# Nanobody variants against a DUF5615 domain-containing protein

Target, a bacterial DUF5615 domain-containing protein: MKYLANENVPFSSITYLKSKAYDIKAIGVDDPSITDEQVMQIAIDENRTIITYDSDYGELIFKHGYKPQAGVIFIRTQPTEPLETAKILEELLTKKAISFEHNLTVIDSNTIRQKNN

Starting nanobody, numbered sequentially along the chain: QVQLQESGGGLVQAGGSLRLSCTTSGFTESIYALSWFRQAPGEEREFVGAINWRSGRADYADSVKGRFTISRDNAKNTFYLQMNSLKTEDTAVYYCAALVRVSGSRGEDSLYWGQGTQVTVSS

Predicted complex (target, then binder):
């Protein structure tokens, strides 16, 4: 599975996930002008699941009609520790019933919700 | 290619200190972040800490926070891991790793590894 993290994901989580052989890219870190629309398009072009703390990705799907086939993981909390994002993803992957494809997966404190797009 | 070489490992008594070095060569201008990992026998490789090259921000695993410090000497292309108040559970092979950003790659990064240096903390 392929992932795309936007600039809000801590770089230590990106490094950790790469160290575990995850196929993950971090985008927007070196280009402060890159838009959420551009990130969405890259994810669609490269078949990558988006990992983000930014609620705008839900709006891009449901208000603006984007269809990210690999899905979006939206974490509603703010990152409090450098490896938190990585550990959230690893925990999600232990759940065999969860598929990210064609879903907005919303992570809140102790809940996981999915909305099909 | 980026090449990394660790040094400074050895045997030290609990409560002691040790300083590891990671010397970088190759495309050092493209290095985005430097990290330290460790691996004890029979265990998975564990994140120790990292420093972002551009921001200078360093992050640490909870198990080492307050005891370990990452620093950089730009003049020598060398990064350090200062390890204080060492414990027997710090015994591991320590690896440095470089996250290298390829310009124009739309976020393409590669992670390069050193060969590791052994740290043994005796009681």
């Amino acid at each position: 599975m392929k992932y795309l993290a936007n600039e809000n994901v801590p770089f230590s989580s990106i490094t950790y996930l790469k160290s575990k052989a995850y196929d993950i890219k971090a985008i927007g870190v070196d280009d402060p002008s890159i838009t959420d629309e551009q990130v969405m398009q890259i994810a669609i072009d490269e078949n990558r699941t988006i990992i983000t703390y930014d609620s705008d990705y839900g709006e891009l799907i449901f208000k603006h009609g984007y269809k990210p086939q690999a899905g979006v993981i939206f974490i509603r909390t703010q990152p409090t520790e450098p490896l938190e994002t990585a550990k959230i993803l690893e925990e999600l992957l232990t759940k065999k019933a969860i598929s990210f494809e064609h879903n907005l997966t919303v992570i809140d404190s102790n809940t996981i919700r999915q909305k099909n797009n | 290619q980026v090449q990394l070489q660790e040094s400074g490992g050895g045997l030290v008594q609990a409560g002691g200190s040790l300083r590891l070095s990671c010397t970088t060569s190759g495309f050092t201008e493209s290095i985005y972040a430097l990290s330290w990992f460790r691996q004890a026998p029979g265990e998975e490789r564990e994140f120790v800490g990292a420093i972002n090259w551009r921001s200078g921000r360093a992050d640490y695993a909870d198990s080492v926070k307050g005891r370990f410090t990452i620093s950089r000497d730009n003049a020598k292309n060398t990064f350090y891991l200062q390890m204080n108040s060492l414990k027997t559970e710090d015994t591991a092979v320590y690896y440095c790793a470089a996250l290298v950003r390829v310009s124009g790659s739309r976020g393409e990064d590669s992670l390069y590894w050193g060969q590791g240096t052994q740290v043994t903390v005796s009681s």

All structures and binding outcomes here are predicted rather than measured.

## The three CDR loops

Trial 1. Does the nanobody's L99Q variant bind more tightly than the starting design?

Prediction: No, less tightly. In CDR3, Leu99 rests against target Lys18, whereas glutamine hydrogen-bonds to target Thr15. Binder Arg101 also loses its salt bridge to target Asp30. The new contacts apparently do not repay these losses, and the start remains the working design.

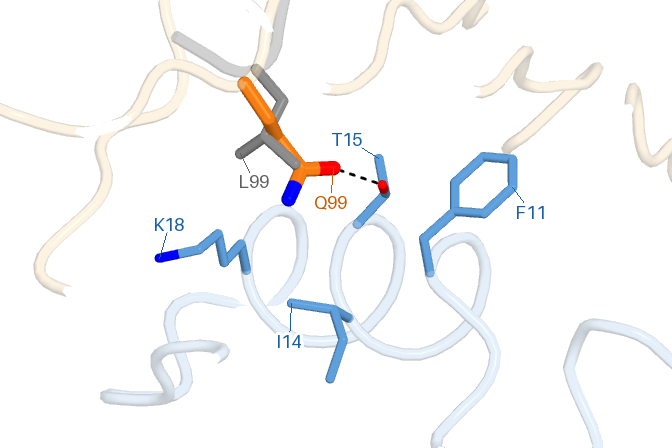
L99Q near target Thr15 and Lys18, with the old side chain gray, the new one orange and target residues blue. Each close-up shows one of several predicted models, with close polar atoms joined by dashes; some don't hold up in repeat predictions, and the text doesn't count them.

Trial 2. What's the verdict on D59P with D109I?

Prediction: Unfavourable, with far weaker binding. Proline in CDR2 cannot supply Asp59's hydrogen bond to target Ser12. In CDR3, Ile109 trades a backbone bond to target Lys18 for contacts with target Ala26 and Val29. Either change could be responsible.

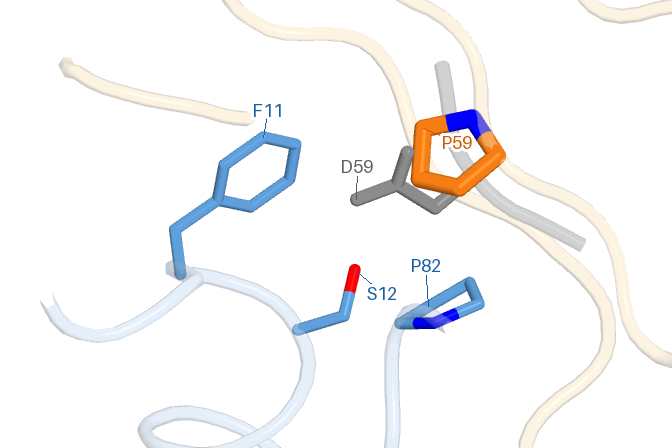
D59P beside target Phe11, Ser12 and Pro82.

Trial 3. How does R101E change binding?

Prediction: It erodes binding. Arg101 in CDR3 forms a salt bridge with target Asp30. Glutamate puts two negative charges together, probably turning attraction into repulsion.

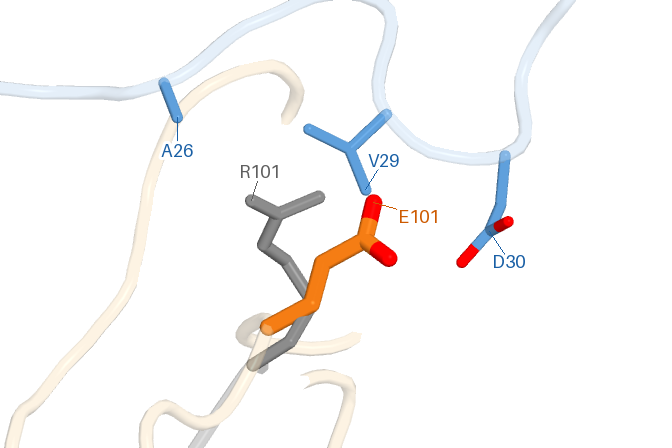
R101E beside target Val29 and Asp30.

Trial 4. Is A33Y with R54H positive, negative or null for affinity?

Prediction: Negative, most likely. Tyr33 in CDR1 still touches target Phe11, but binder Ala50 and Asn52 no longer do, suggesting crowding. In CDR2, His54 offers target Asp30 a hydrogen bond in place of a salt bridge, which may also cost something.

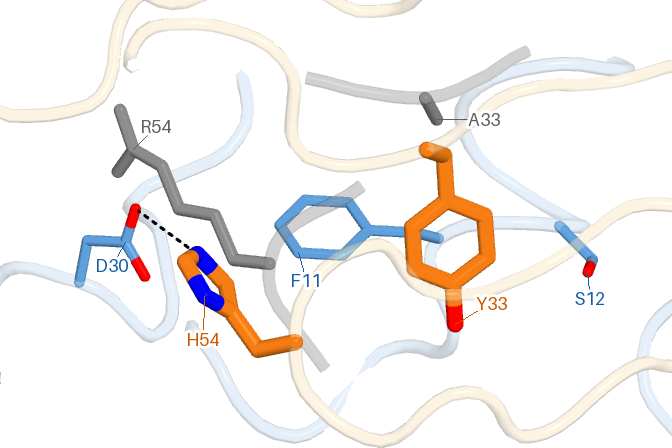
A33Y and R54H with target Phe11, Ser12 and Asp30.

Trial 5. Do R54Y, R106Y and G107D together tighten binding?

Prediction: No, they loosen it greatly. The tyrosines pack against the target but forfeit the arginines' salt bridges to its Asp30 and Asp45. Asp107 in CDR3, like the glycine before it, makes little contact. Lost charge pairing or reduced loop flexibility could contribute.

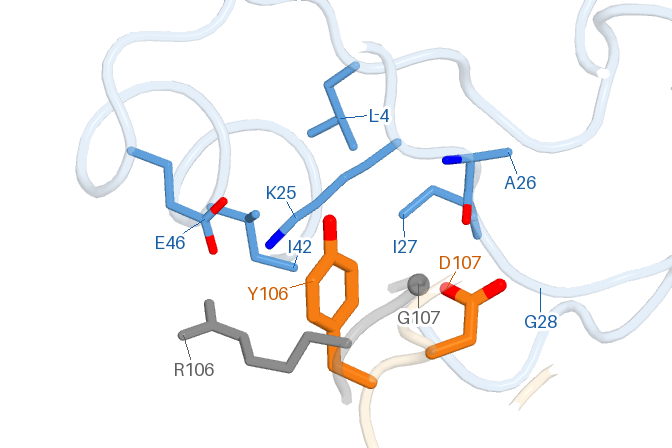
R106Y and G107D near target Lys25, Ile27 and Ile42.

## CDR3 and the helix carrying target Lys18

Trial 6. What's the verdict on L99V, G107E and L111Y?

Prediction: Unfavourable, with much weaker binding. Both binder leucines lean on target Lys18. The shorter Val99 loses that contact, while Tyr111 keeps it but shifts from target Ser19 to Thr15. Glu107 gains contacts with target Ile27 and Gly28, without rescuing the combination.

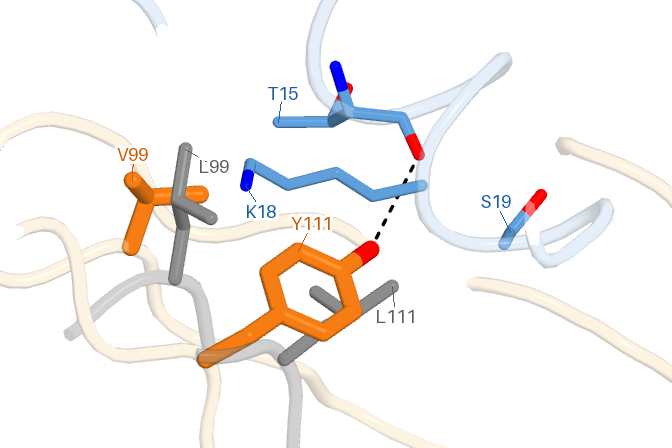
L111Y and L99V against target Thr15, Lys18 and Ser19.

Trial 7. What does L111N alone do to binding?

Prediction: It erodes binding severely. Asparagine hydrogen-bonds to the backbone of target Thr15, but both it and binder Phe37 lose touch with target Ser19. Leucine's nonpolar bulk seems to seat this helix better than a small amide can.

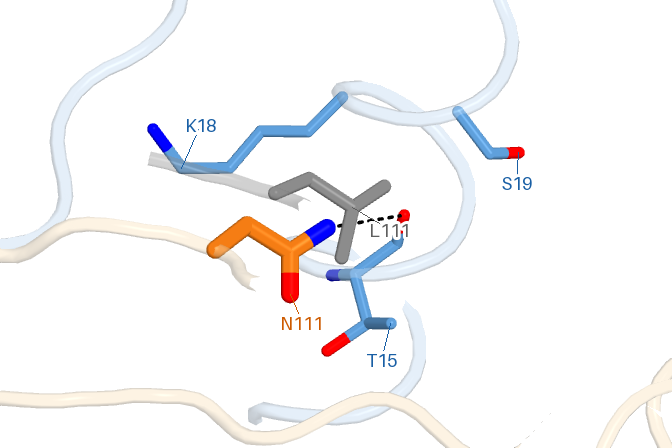
L111N against target Thr15, Lys18 and Ser19.

## Around target Phe11, Lys25 and Ile42

Trial 8. How does Y32H with A33S rate for affinity?

Prediction: Negative, most likely. Both new CDR1 residues touch target Phe11, but binder Ala50 loses that ring, and polar links to target Ser12 and Asp30 disappear. Histidine and serine may be poor partners for this hydrophobic patch, though their effects cannot be separated.

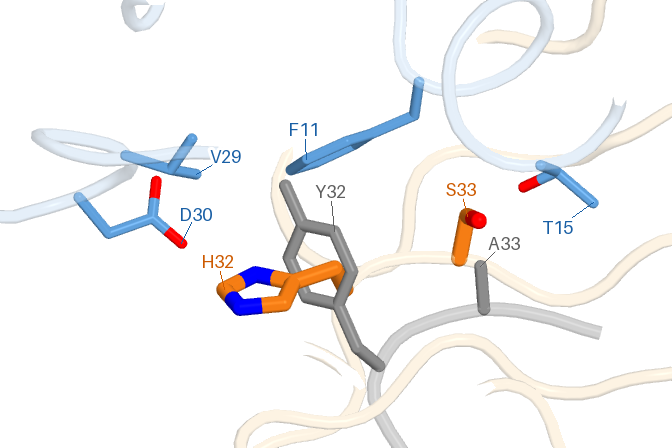
Y32H and A33S near target Phe11 and Val29.

Trial 9. Does the R106M variant bind more tightly than the working design?

Prediction: No, about as tightly. Methionine preserves this CDR3 position's packing against target Ile42 and drops the salt bridge to target Asp45, so that bridge appears dispensable. The working design keeps Arg106.

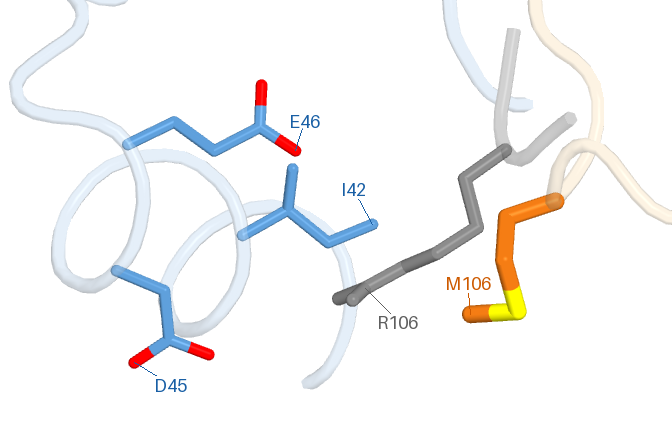
R106M beside target Ile42 and Asp45.

Trial 10. What's the verdict on R57Y, D59R and R101H?

Prediction: Unfavourable, with far weaker binding. The changes remove the binder side chains that bond to target Ser12 and Asp30, along with Arg57, which grazes target Phe11. The variant cannot be placed reliably, so its contacts are unknown.

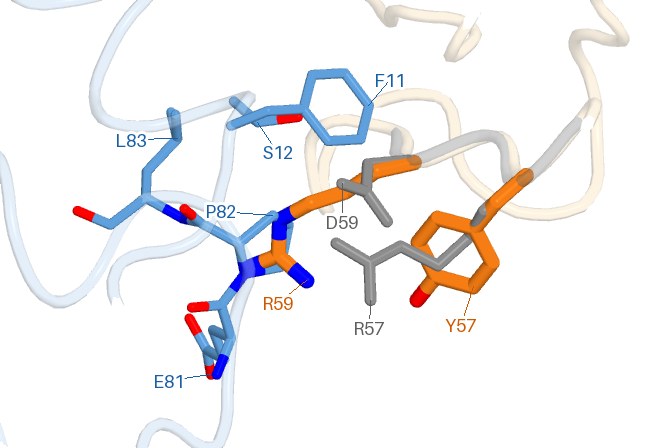
D59R and R57Y laid onto the earlier design's pose, near target Phe11, Ser12 and Pro82.

Trial 11. How does E108N change binding?

Prediction: It boosts binding. Glu108 in CDR3 forms a salt bridge with target Lys25, while the neutral asparagine simply lies against that lysine. The contacts do not explain the gain. E108N joins the working design.

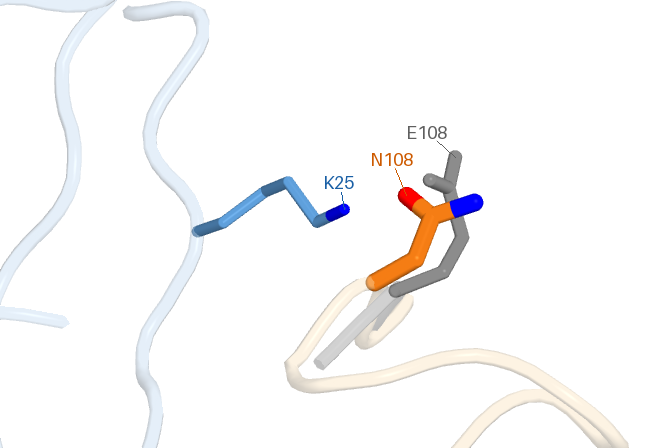
E108N beside target Lys25.

## The target surface from Phe11 to Asp30

Trial 12. Are Y32F, A33V and L99D together positive, negative or null for affinity?

Prediction: Positive, most likely. Binder Val33 offers target Phe11 more nonpolar surface than alanine, and Asp99 adds a salt bridge to its packing against target Lys18. Binder position 32 goes from grazing target Asp30 to having no steady contact. This trial cannot divide the credit, and all three changes carry forward.

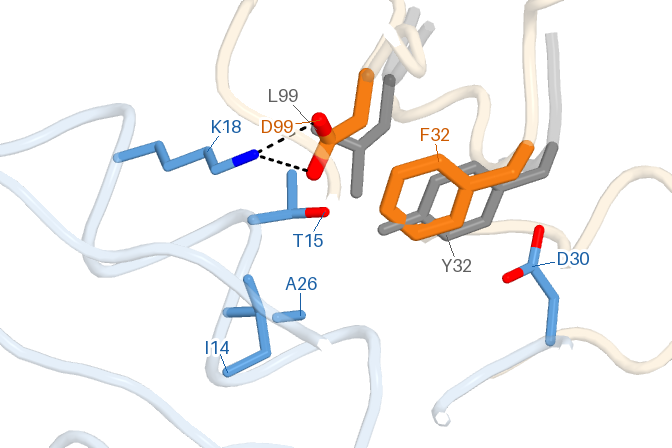
L99D and Y32F with target Lys18 and Asp30.

Trial 13. Does D99L tighten binding relative to this working design?

Prediction: No, binding is about the same. Leucine keeps the contact with target Lys18 without the salt bridge. Lying against that lysine, which Gln99 fails to do, may matter more than charge. The previous gain therefore probably comes from one or both CDR1 changes. The working design retains Asp99.

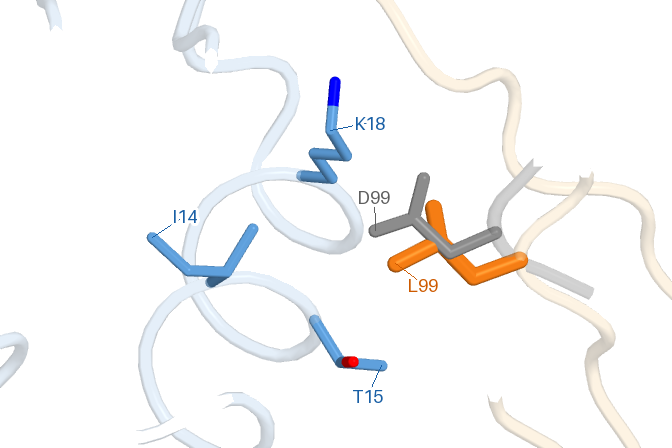
D99L near target Ile14, Thr15 and Lys18.

Trial 14. What's the verdict on D99E, R106I and L111W?

Prediction: Unfavourable, with weaker binding. Binder Glu99 still pairs with target Lys18, and both it and Trp111 reach target Thr15. Ile106 moves from target Ile42 to Ile34. Binder Phe47 and Ala50 lose target Ser12 and Phe11 respectively, so added bulk may be shifting the fit.

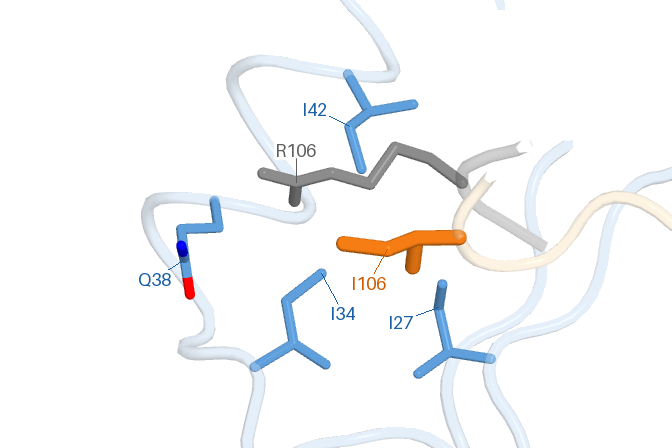
R106I near target Ile34 and Ile42.

Trial 15. What do A50D and D59T do to binding?

Prediction: They erode it severely. In CDR2, Asp50 gives up packing against target Phe11 for a hydrogen bond to target Ser12. Thr59 loses both of those partners and keeps only target Pro82. Binder Asn52 and Arg57 also leave Phe11, making the uncovering of this ring a plausible cause.

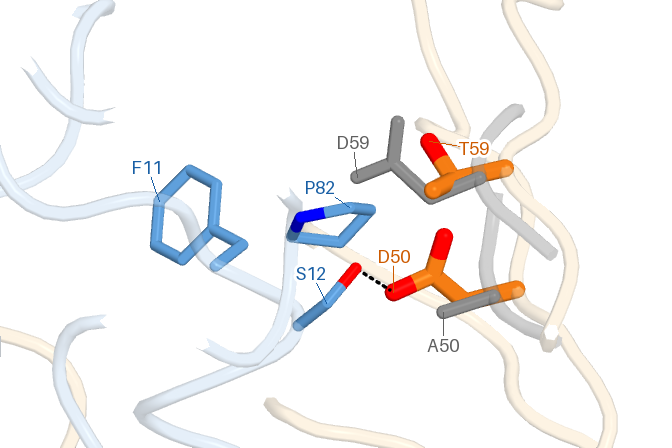
D59T and A50D beside target Phe11, Ser12 and Pro82.

Trial 16. How do R54I, D99T and L111D rate for affinity?

Prediction: Strongly negative, most likely. Binder Arg54 only brushes target Asp30 in the working design, but Asp99 and Leu111 both hold target Lys18. No dependable pose emerges to show what their replacements do.

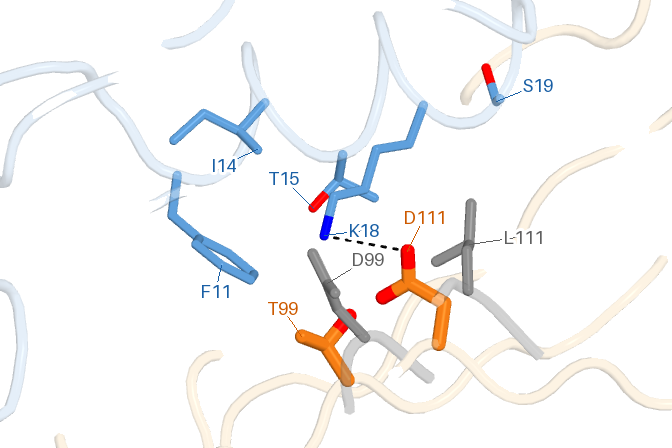
D99T and L111D with target Thr15, Lys18 and Ser19.

Trial 17. With binder Asp99 left in place, do R54I and L111D tighten binding?

Prediction: No, binding is far weaker. The pose is again uncertain, so D99T is not needed for such a loss. Given the L111N result, a charge replacing the leucine against target Lys18 and Ser19 is the likelier cause, although R54I may contribute.

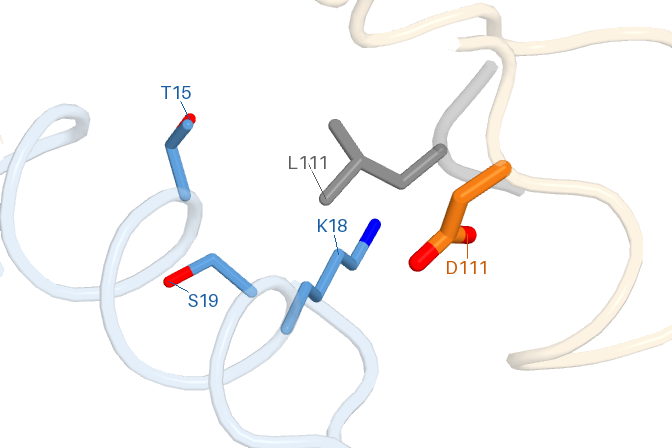
L111D laid onto the earlier design's pose, beside target Thr15, Lys18 and Ser19.

Trial 18. What's the verdict on I51R, R101K and L111N?

Prediction: Unfavourable, with much weaker binding. CDR2 position 51 hardly meets target Phe11 before or after, and binder Lys101 preserves the salt bridge to target Asp30. Binder Asn111 again loses target Ser19, and its effect alone in trial 7 makes it the main suspect.

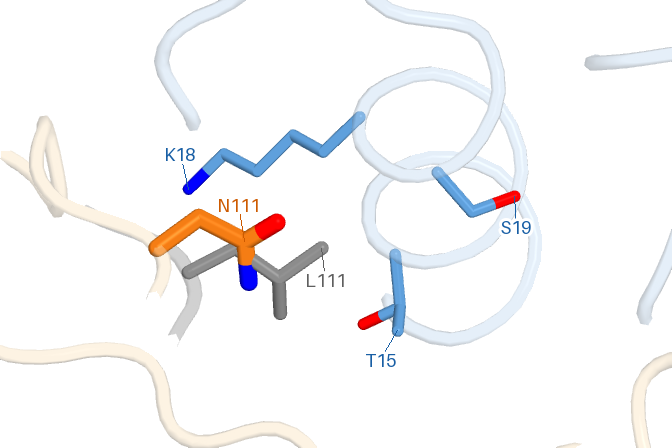
L111N near target Thr15, Lys18 and Ser19.

Trial 19. How does D99L with D109V change binding?

Prediction: It boosts binding. Binder Val109 exchanges a salt bridge to target Lys25 for packing against target Lys18 and Val29, plus a backbone hydrogen bond to Lys18. Binder Leu99 gives up its salt bridge but covers target Ile14 and Lys18, and the backbone of binder Gly107 now bonds to target Ala26 and Asp30.

Since D99L alone is neutral, D109V probably drives the gain, perhaps helped by the leucine in settling CDR3 onto nonpolar surface. This also casts suspicion on D59P in trial 2, where the similar D109I accompanies it. D99L and D109V enter the working design.

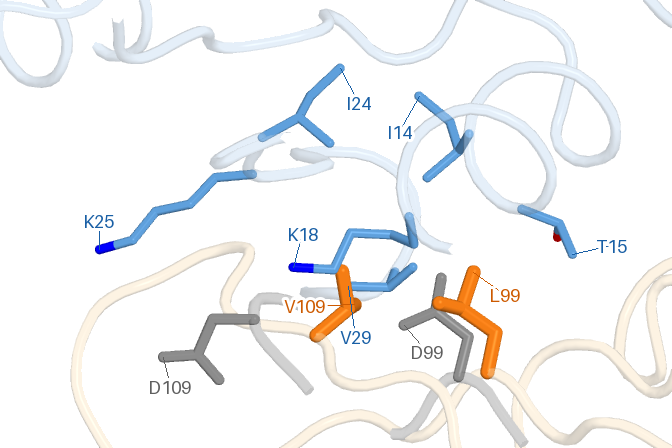
D109V and D99L with target Ile14, Lys18, Lys25 and Val29.

## The whole interface

The best design carries Y32F, A33V, E108N and D109V, with position 99 back at leucine. Its interface is modelled with confidence, and it is predicted to bind far better than the start.

Final nanobody: QVQLQESGGGLVQAGGSLRLSCTTSGFTESIFVLSWFRQAPGEEREFVGAINWRSGRADYADSVKGRFTISRDNAKNTFYLQMNSLKTEDTAVYYCAALVRVSGSRGNVSLYWGQGTQVTVSS

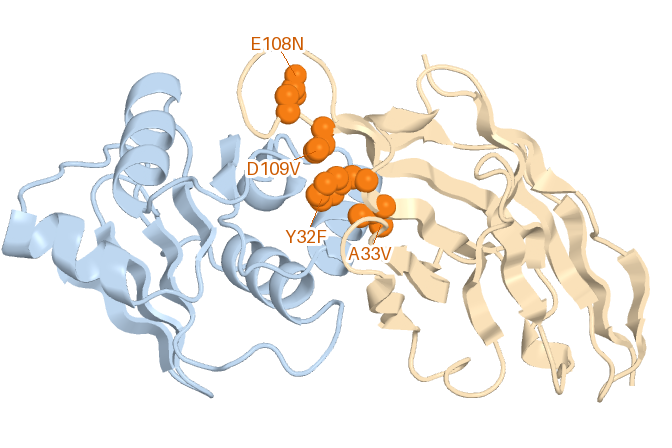
The final complex, with the target pale blue, the binder pale orange and side chains that differ from the start as orange spheres.

The predictions favour a binder that surrounds target Phe11, here with Val33, Ala50, Asn52, Arg57 and Asp59. Compact nonpolar side chains appear to suit positions 33 and 50, while Asp59 also bonds to target Ser12. Nearby, binder Phe32 rests on target Val29.

Along the target's Lys18 helix, they favour leucine at binder position 111, leucine or aspartate at 99, and valine at 109, alongside framework Phe37 and Trp113 on target Ser19. Neutral asparagine is preferred to glutamate at 108, and either arginine or methionine serves at 106.

They argue against a small polar or charged residue at 111, glutamine at 99, an acid at 101 beside target Asp30, and combinations that pull CDR2 off target Phe11. Salt bridges from 99, 106, 108 and 109 appear expendable where packing is kept or gained.